The site on PRTRC system protein B posed a problem of mixed chemistry. Its strands were rich in leucine and tryptophan, while the neighboring loops and helices carried acidic residues and an arginine, so a binder had to cover nonpolar surface without leaving charges buried and unpaired.

The target sequence was: MDGDLLLWWVPPAKRHIVFRAPELGAPERGEVVPHPGLVFAASSRVWKVWAVKGRSRPALQTPLFQSPYFNVWEGGDICRGNVQVPEGTATEKIDAWNAAFLGSFFTHPNSQGKLVRYRGGAYPFWRDMLDGKFKKFPERVLIDAKTTLGKLLGMGAQDDD

The starting minibinder, of 63 residues, was: MEKLSPEEAKKYIKYGIAMSAEELKEKYGVENSTEEVVLIMAEDGKMYAVLRDEDGNYYKYEL

Computed backbone of the complex, before any changes:
């Protein structure tokens, strides 16, 4: 594991998101919707995201959930496409990293059916979100990533082995 | 330990993950932890804990 990794948390909030997925009712559709809490990891070679439940700052025992977003592979890897990411992983770059992801155009689920636990899968879910049917992100749709923040960082497992 | 200005502390508080005083002592030998611990995974290949004292001041501590 190379040593310039930046990891951070973004609390739940309503944020603007834009899709370019005609299945959602228009060639391009953007709305302010509720988002879950998110954990990001970034380095020169890594750009990953997971969801967390609740409004509290995550701790090492906090379970991680798969990202519910289009453009994200199972396992958390964010598809960069033609998005320009910030240079470097200094703490001052966190706002720019967030803007790069949250300001992306979301085009397709990278893993249909495994993205969220919702009747009909990812397209009906995000259509309902864009339609304003949820006042808070419905955390029940999140799929367990079967790990914790501590295990991801290699911190929680070192005394157990 | 490096005392942080309020502006410096805001980024760690805004985006950091949590680690309890017990975990810091047990895993890293950090003594005299504050009531609130905020951790950001490293910007230079090092990990830091940001500790809050009883007066509300923040200090950065390299793990």
């Amino acid at each position: 594991m190379d040593g310039d990794l930046l990891l951070w948390w973004v609390p739940p909030a309503k944020r603007h998101i834009v899709f370019r997925a005609p299945e959602l009712g228009a060639p391009e559709r953007g709305e302010v919707v509720p988002h879950p809490g998110l954990v990001f990891a970034a380095s020169s070679r890594v750009w990953k995201v997971w969801a967390v439940k609740g409004r509290s700052r995550p701790a090492l025992q906090t379970p991680l959930f798969q990202s519910p977003y289009f453009n994200v592979w199972e396992g958390g890897d964010i598809c960069r496409g033609n998005v320009q990411v910030p240079e470097g992983t200094a703490t001052e770059k966190i706002d720019a990293w967030n803007a790069a992801f949250l300001g992306s155009f979301f085009t397709h689920p990278n893993s249909q059916g495994k993205l969220v636990r919702y009747r009909g899968g990812a397209y009906p879910f995000w259509r309902d979100m864009l339609d304003g049917k949820f006042k808070k992100f419905p955390e029940r749709v999140l799929i367990d990533a079967k790990t914790t923040l501590g295990k991801l960082l290699g911190m929680g497992a070192q005394d157990d082995d | 330990m490096e005392k942080l200005s309020p502006e410096e502390a805001k980024k760690y508080i805004k985006y950091g993950i949590a680690m309890s005083a017990e975990e810091l002592k047990e895993k890293y030998g950090v003594e005299n932890s504050t009531e609130e611990v905020v951790l950001i995974m490293a910007e230079d290949g090092k990990m830091y804990a940001v500790l809050r004292d009883e007066d509300g001041n923040y200090y950065k501590y390299e793990l």

All structures and changes in binding came from computation, and none was measured. Each step mutated the parent sequence, meaning the best binder up to that point.

In the first step, p.Gly16Asp/p.Gly45Leu was predicted to render the binder far less potent than the parent sequence. Both loop glycines had made backbone hydrogen bonds, Gly16 to target Arg57 and Gly45 to target Gly3, and the variant could not be placed reliably. Glycine allows backbone angles that strain other residues, which one of these loops may have needed.

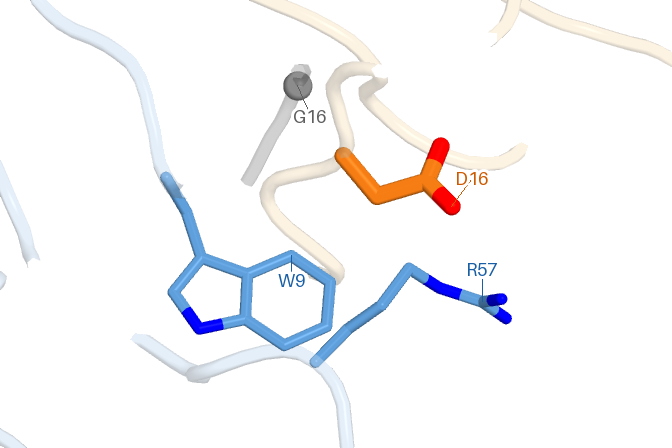
The p.Gly16Asp mutation is shown with the old residue in gray, the new in orange, and target Trp9 and Arg57 in blue. Each close-up shows one of several predicted models, with close polar atoms joined by dashes; some don't hold up in repeat predictions, and the text doesn't count them.

In the modelled complex, the p.Lys11Glu/p.Met19Leu variant bound about as favorably as the parent sequence, which was retained. Glu11, in the first helix, rested against target Thr91 but approached the like charge of Asp95. Leu19 kept methionine's contact with target Leu60 and lost Met155. Small gains and losses may have cancelled.

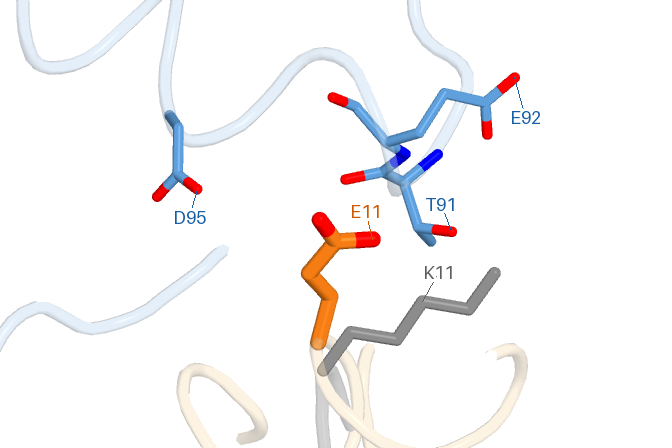
The p.Lys11Glu mutation is shown with target Thr91, Glu92 and Asp95.

For p.Ile13Ser/p.Tyr15Asp/p.Met19Leu/p.Met47Val, predicted affinity declined sharply, and no dependable pose emerged. Binder Tyr15 had lain against target Trp8, Val10, Ile94 and Asp95, hydrogen bonding to Asp95 and pairing its backbone with Trp9. Aspartate probably suited this greasy, acid-edged patch poorly, although the other three mutations may have contributed.

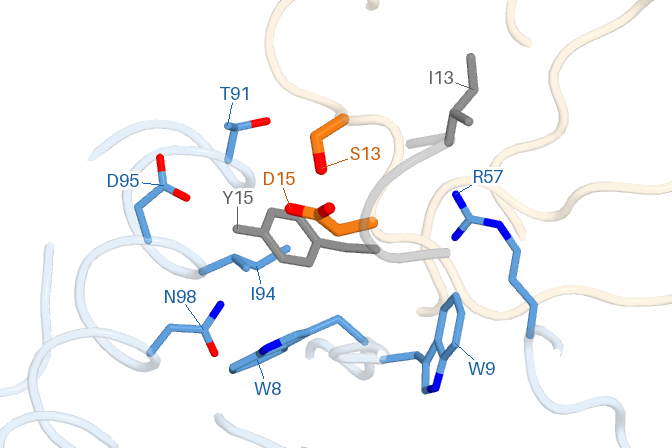
The p.Ile13Ser/p.Tyr15Asp mutations appear with target Trp8, Trp9, Arg57, Ile94 and Asp95.

The p.Tyr15Lys/p.Ala42His step was expected to make the binder much less potent. Ala42, on the first strand, had only grazed target Asp4 and Leu5. Lys15 could in principle have paired with target Asp95, but the variant found no convincing placement, suggesting that a complementary charge might not replace the ring.

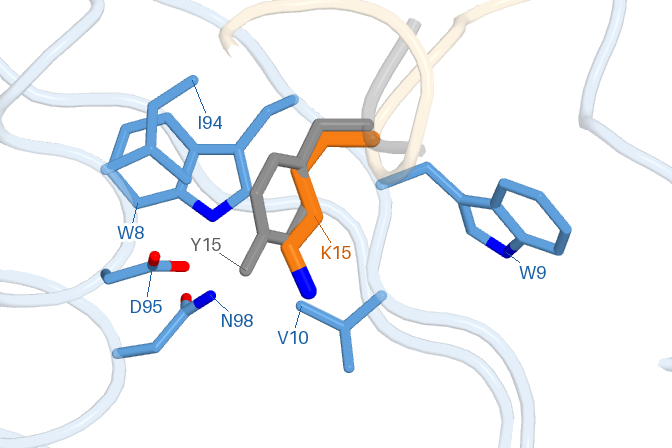
The p.Tyr15Lys mutation appears with target Trp8, Val10, Ile94 and Asp95.

In simulations, p.Lys11Asn/p.Tyr15Leu/p.Glu26His/p.Glu43Tyr bound far less favorably than the parent sequence. Its pose was uncertain. Binder Glu43 had touched target Ala90, while Lys11 and Glu26 had made little or no contact. Leucine kept position 15 nonpolar but lacked the flat ring and hydroxyl, one plausible cause among four changes.

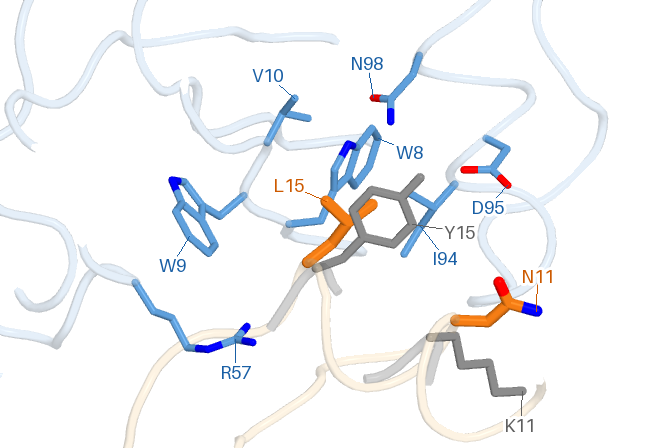
The p.Lys11Asn/p.Tyr15Leu mutations are drawn with target Trp8, Val10, Arg57, Ile94 and Asp95.

For p.Ile13Ser/p.Ala42Lys, computed affinity declined. Ser13 kept the backbone hydrogen bond to target Arg57, and Lys42 gained a salt bridge to target Asp2, along with packing and a backbone bond to Leu5. Elsewhere, binder Glu23 and Lys27 reached target Leu60, but Ile17, Met19 and Glu43 lost target Leu7, Met155 and Ala90, respectively. Those losses, or the missing isoleucine bulk, may have outweighed the gains.

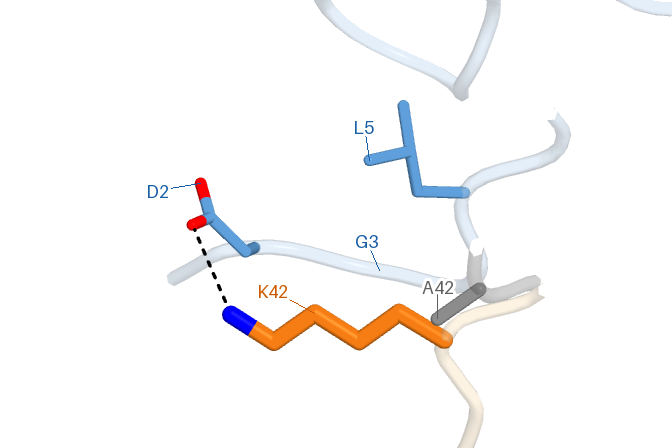
The p.Ala42Lys mutation is shown with target Asp2, Gly3 and Leu5, the old binder laid onto the new pose.

The p.Glu43Asn/p.Gly45Ala step was predicted to leave potency about equal, and it was not adopted. Asn43 removed a like charge near target Glu92 but gave up contact with Ala90, and Ala45 lost the backbone bond to target Gly3. Relief of repulsion may have offset the thinner interface.

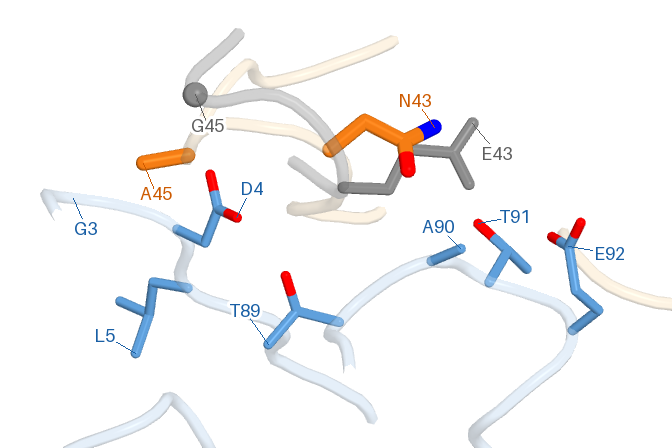
The p.Glu43Asn/p.Gly45Ala mutations appear with target Gly3, Ala90 and Glu92.

As modelled, p.Tyr15Val/p.Val38Trp bound much less favorably than the parent sequence, with no trustworthy arrangement of the complex. Valine is short and a poor helix former, and probably could not span the patch from target Trp8 to Ile94. Tryptophan also added bulk at a strand position that had merely brushed target Arg57.

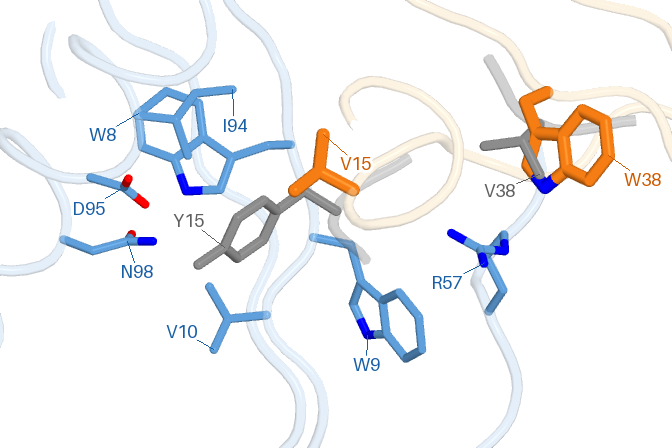
The p.Tyr15Val/p.Val38Trp mutations are drawn with target Trp8, Val10, Arg57 and Ile94.

For p.Tyr15Phe/p.Glu23Asn, predicted affinity fell, though less steeply than with the earlier Tyr15 replacements. The pose was again unresolved. Phenylalanine kept the ring without the hydroxyl, hinting that the hydrogen bond to target Asp95 mattered. The change at Glu23, which had skimmed target Leu60 and Gln61, could not be excluded as a cause.

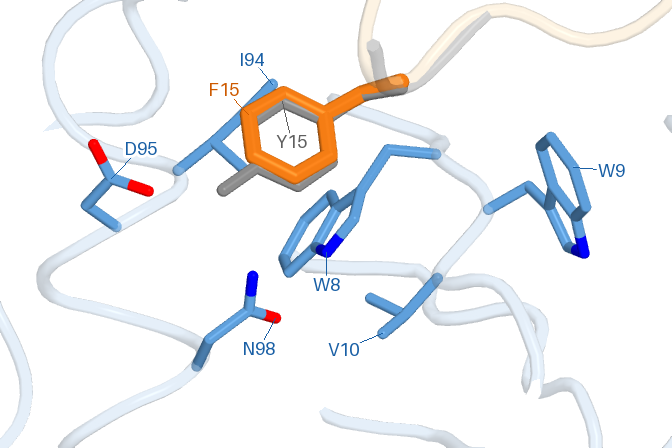
The p.Tyr15Phe mutation is shown with target Trp8, Val10, Ile94 and Asp95.

The p.Glu23Asn/p.Lys27Met/p.Glu36Phe/p.Ile40Glu step was computed to render the binder far less potent. All four positions had been peripheral, so the old contacts did little to explain the loss of a defined pose. A charge replacing Ile40, near target Leu6 and Leu7, may have disturbed either the interface or the binder's fold.

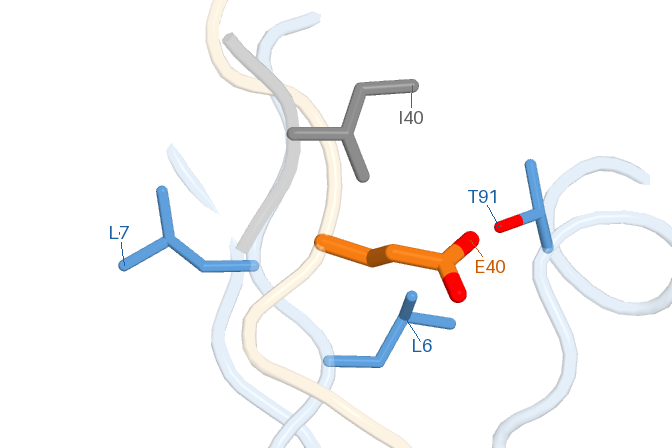
The p.Ile40Glu mutation appears with target Leu6, Leu7 and Thr91, the variant laid onto the earlier design's pose.

In simulations, p.Tyr15Met/p.Glu26Gln bound far less favorably than the parent sequence and had no reliable placement. Binder Glu26 had lacked a steady target partner, which made position 15 the likelier cause. Flexible methionine presumably reproduced neither the ring's packing nor the bond to target Asp95.

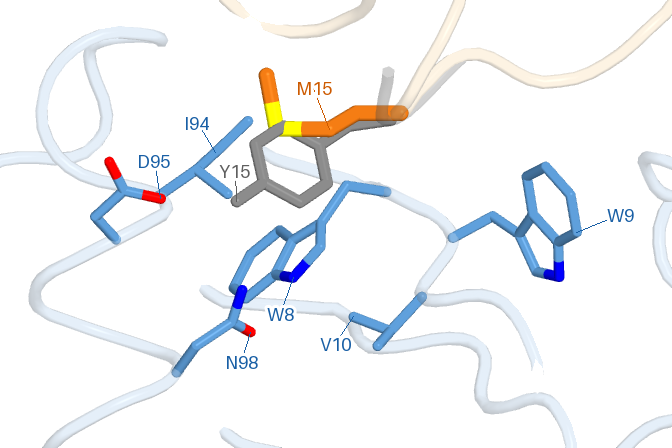
The p.Tyr15Met mutation is drawn with target Trp8, Val10, Ile94 and Asp95.

For p.Tyr28Phe/p.Ala42Val, predicted affinity improved, and this variant became the parent sequence. Phe28, in the second helix, stayed against target Met155, a nonpolar contact needing no hydroxyl. Val42 formed a backbone hydrogen bond with target Leu5. Lys42 had made that bond too, so any benefit may have come from valine's preference for strands, though neither mutation was tested alone.

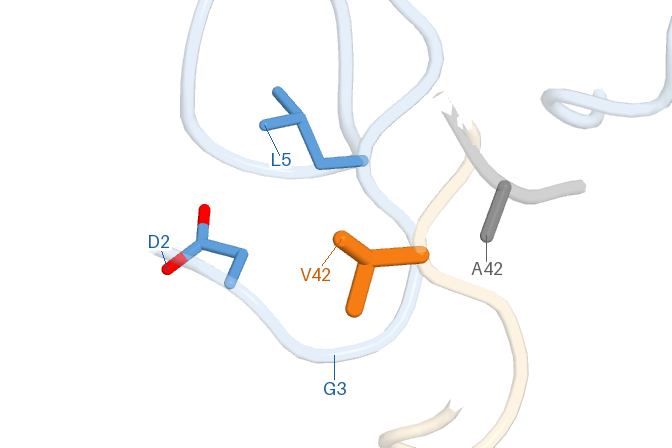
The p.Ala42Val mutation is shown with target Asp2, Gly3 and Leu5.

The p.Gly16Asp/p.Met41Gln/p.Glu43Leu/p.Gly45Gln step was expected to leave the binder far less potent than the new parent sequence. No clear pose remained. Gly16 had bonded to target Arg57, whereas the other three made only glancing contacts in this parent. As in the first step both glycines were replaced, and the earlier tolerance of Ala45 cast more suspicion on Asp16.

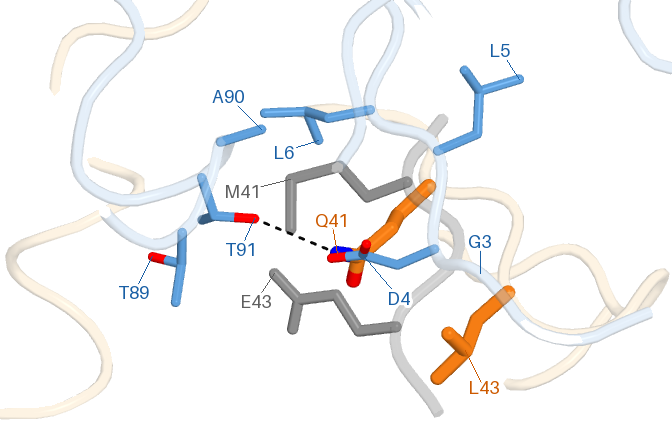
The p.Met41Gln/p.Glu43Leu mutations appear with target Leu5, Leu6, Ala90 and Thr91.

In the modelled complex, p.Ile13Ser/p.Val42Lys bound much less favorably than the parent sequence. The backbone bonds to target Arg57 and Leu5 survived, but Lys42 formed no salt bridge this time. Binder Asp44 approached the like charge of target Asp4, and Lys11 lost contact with target Glu92, either of which may have added to the cost.

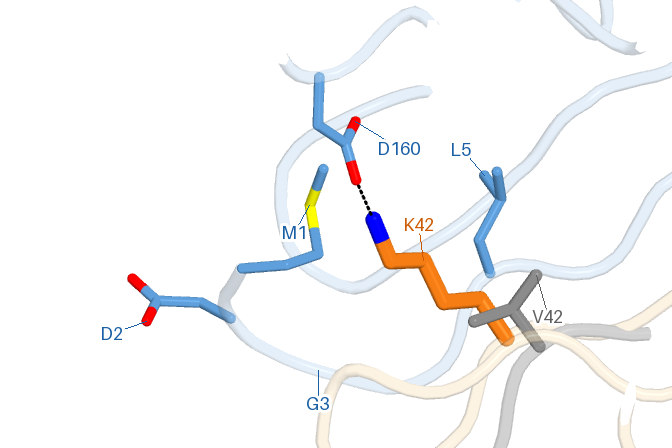
The p.Val42Lys mutation is drawn with target Asp2, Gly3 and Leu5.

For p.Lys11Leu/p.Ala18Asp, computed affinity improved greatly, and both mutations were carried forward. Leu11 lay against target Thr91 and Glu92, as lysine had. Asp18 kept alanine's contacts with target Arg57 and Ala59 and its backbone bond to Pro58, while binder Lys27 gained target Met155. Such similar contacts did not explain so large a gain. Aspartate may have complemented the arginine's charge, although no salt bridge appeared, or leucine may have steadied the helix.

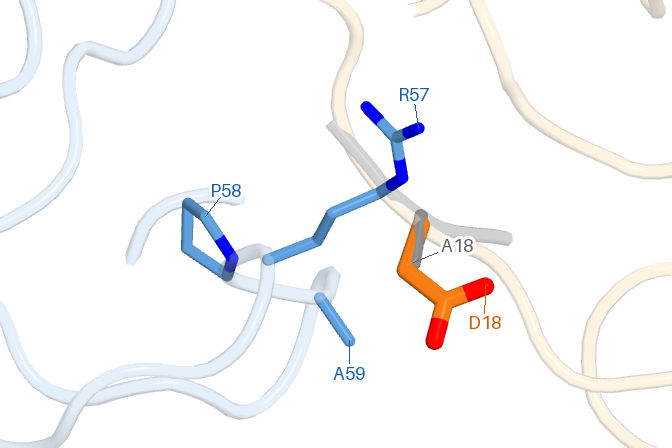
The p.Ala18Asp mutation is shown with target Arg57, Pro58 and Ala59.

The p.Leu39Ala/p.Asp44Asn/p.Met47Leu/p.Lys60Arg step was predicted to make the binder more potent, and it supplied the next parent sequence. Asn44 kept a backbone bond with target Leu5 while shedding a negative charge near Asp4, a plausible but unisolated benefit. Leu47 preserved the contact with target Met155, Ala39 largely withdrew from target Arg57, and binder Arg60 had no steady partner on the target.

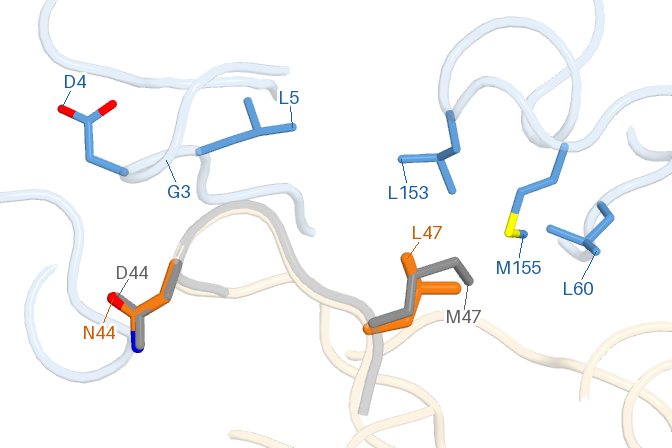
The p.Asp44Asn/p.Met47Leu mutations appear with target Asp4, Leu5, Leu153 and Met155.

In simulations, p.Lys14Gln/p.Gly45Tyr bound far less favorably than the parent sequence. Tyr45 retained the backbone bond to target Leu5 and added packing against Gly3 and Leu5, but binder Glu43 lost its packing against target Thr91. The bulky ring may have strained the loop, and Gln14 also removed a positive charge from the vicinity of target Asp95.

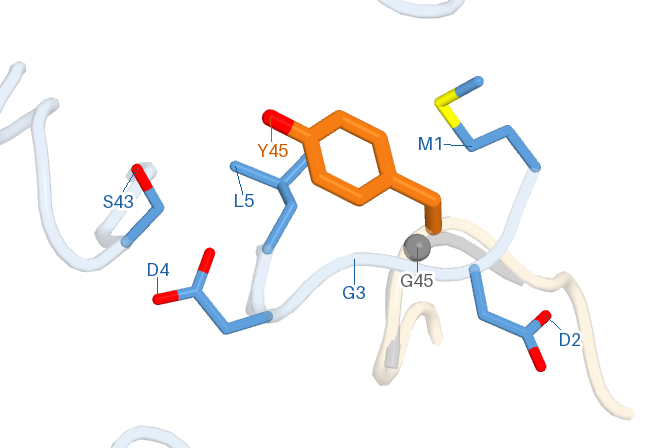
The p.Gly45Tyr mutation is drawn with target Gly3, Asp4 and Leu5.

For p.Leu11Val/p.Tyr15Trp, predicted affinity dropped steeply. Trp15 still met target Trp8, Val10 and Ile94 and paired with Trp9, but lost both packing and hydrogen bonding to Asp95. Val11 no longer reached target Glu92, and binder Glu43 lost a hydrogen bond to target Thr91. Aromatic bulk alone seemed insufficient, though valine may have shared the blame.

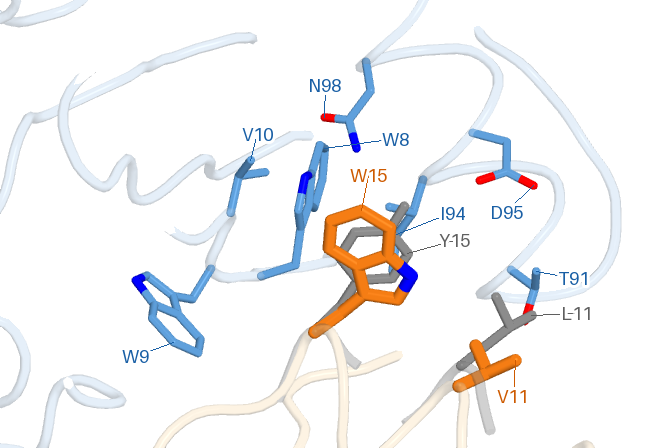
The p.Leu11Val/p.Tyr15Trp mutations are shown with target Trp8, Val10, Thr91, Ile94 and Asp95.

The best design overall, predicted to bind far better than the start, carried p.Lys11Leu/p.Ala18Asp/p.Tyr28Phe/p.Leu39Ala/p.Ala42Val/p.Asp44Asn/p.Met47Leu/p.Lys60Arg and read: MEKLSPEEAKLYIKYGIDMSAEELKEKFGVENSTEEVVAIMVENGKLYAVLRDEDGNYYRYEL

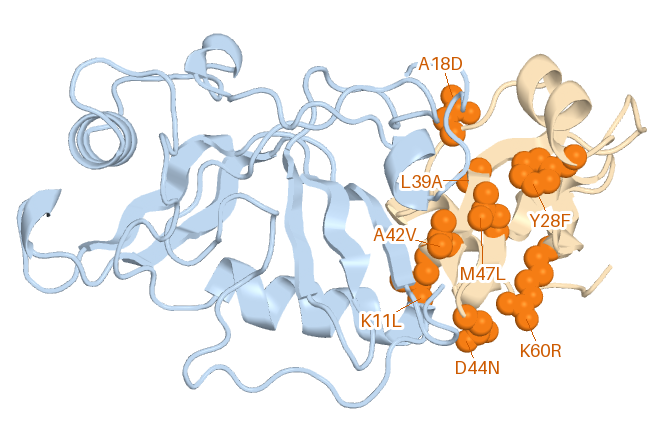
The final complex is shown with the target in pale blue, the binder in pale orange, and side chains that differ from the start as orange spheres.

In this confidently modelled interface, the predictions favored tyrosine at binder position 15, with its ring against target Trp8, Val10 and Ile94 and a hydrogen bond to Asp95. Backbone bonds secured two further regions: binder Ile13, Gly16 and Asp18 engaged target Arg57 and Pro58, while Val42, now paired with target Leu7, was joined by Asn44 and Gly45 on target Leu5. Nonpolar side chains covered the surroundings, with binder Leu11 on target Thr91 and Glu92, Ile17 on Leu149, Met19 on Leu60, and Phe28 and Leu47 on Met155.

The predictions also favored an acid at position 18, a strand-forming residue at 42, a neutral one at 44 and small residues at 16 and 45, although each preference was inferred from combined mutations. They disfavored variants that replaced Tyr15, put a charge at 40, combined Ser13 with Lys42, or loaded the glycine positions with large or charged side chains.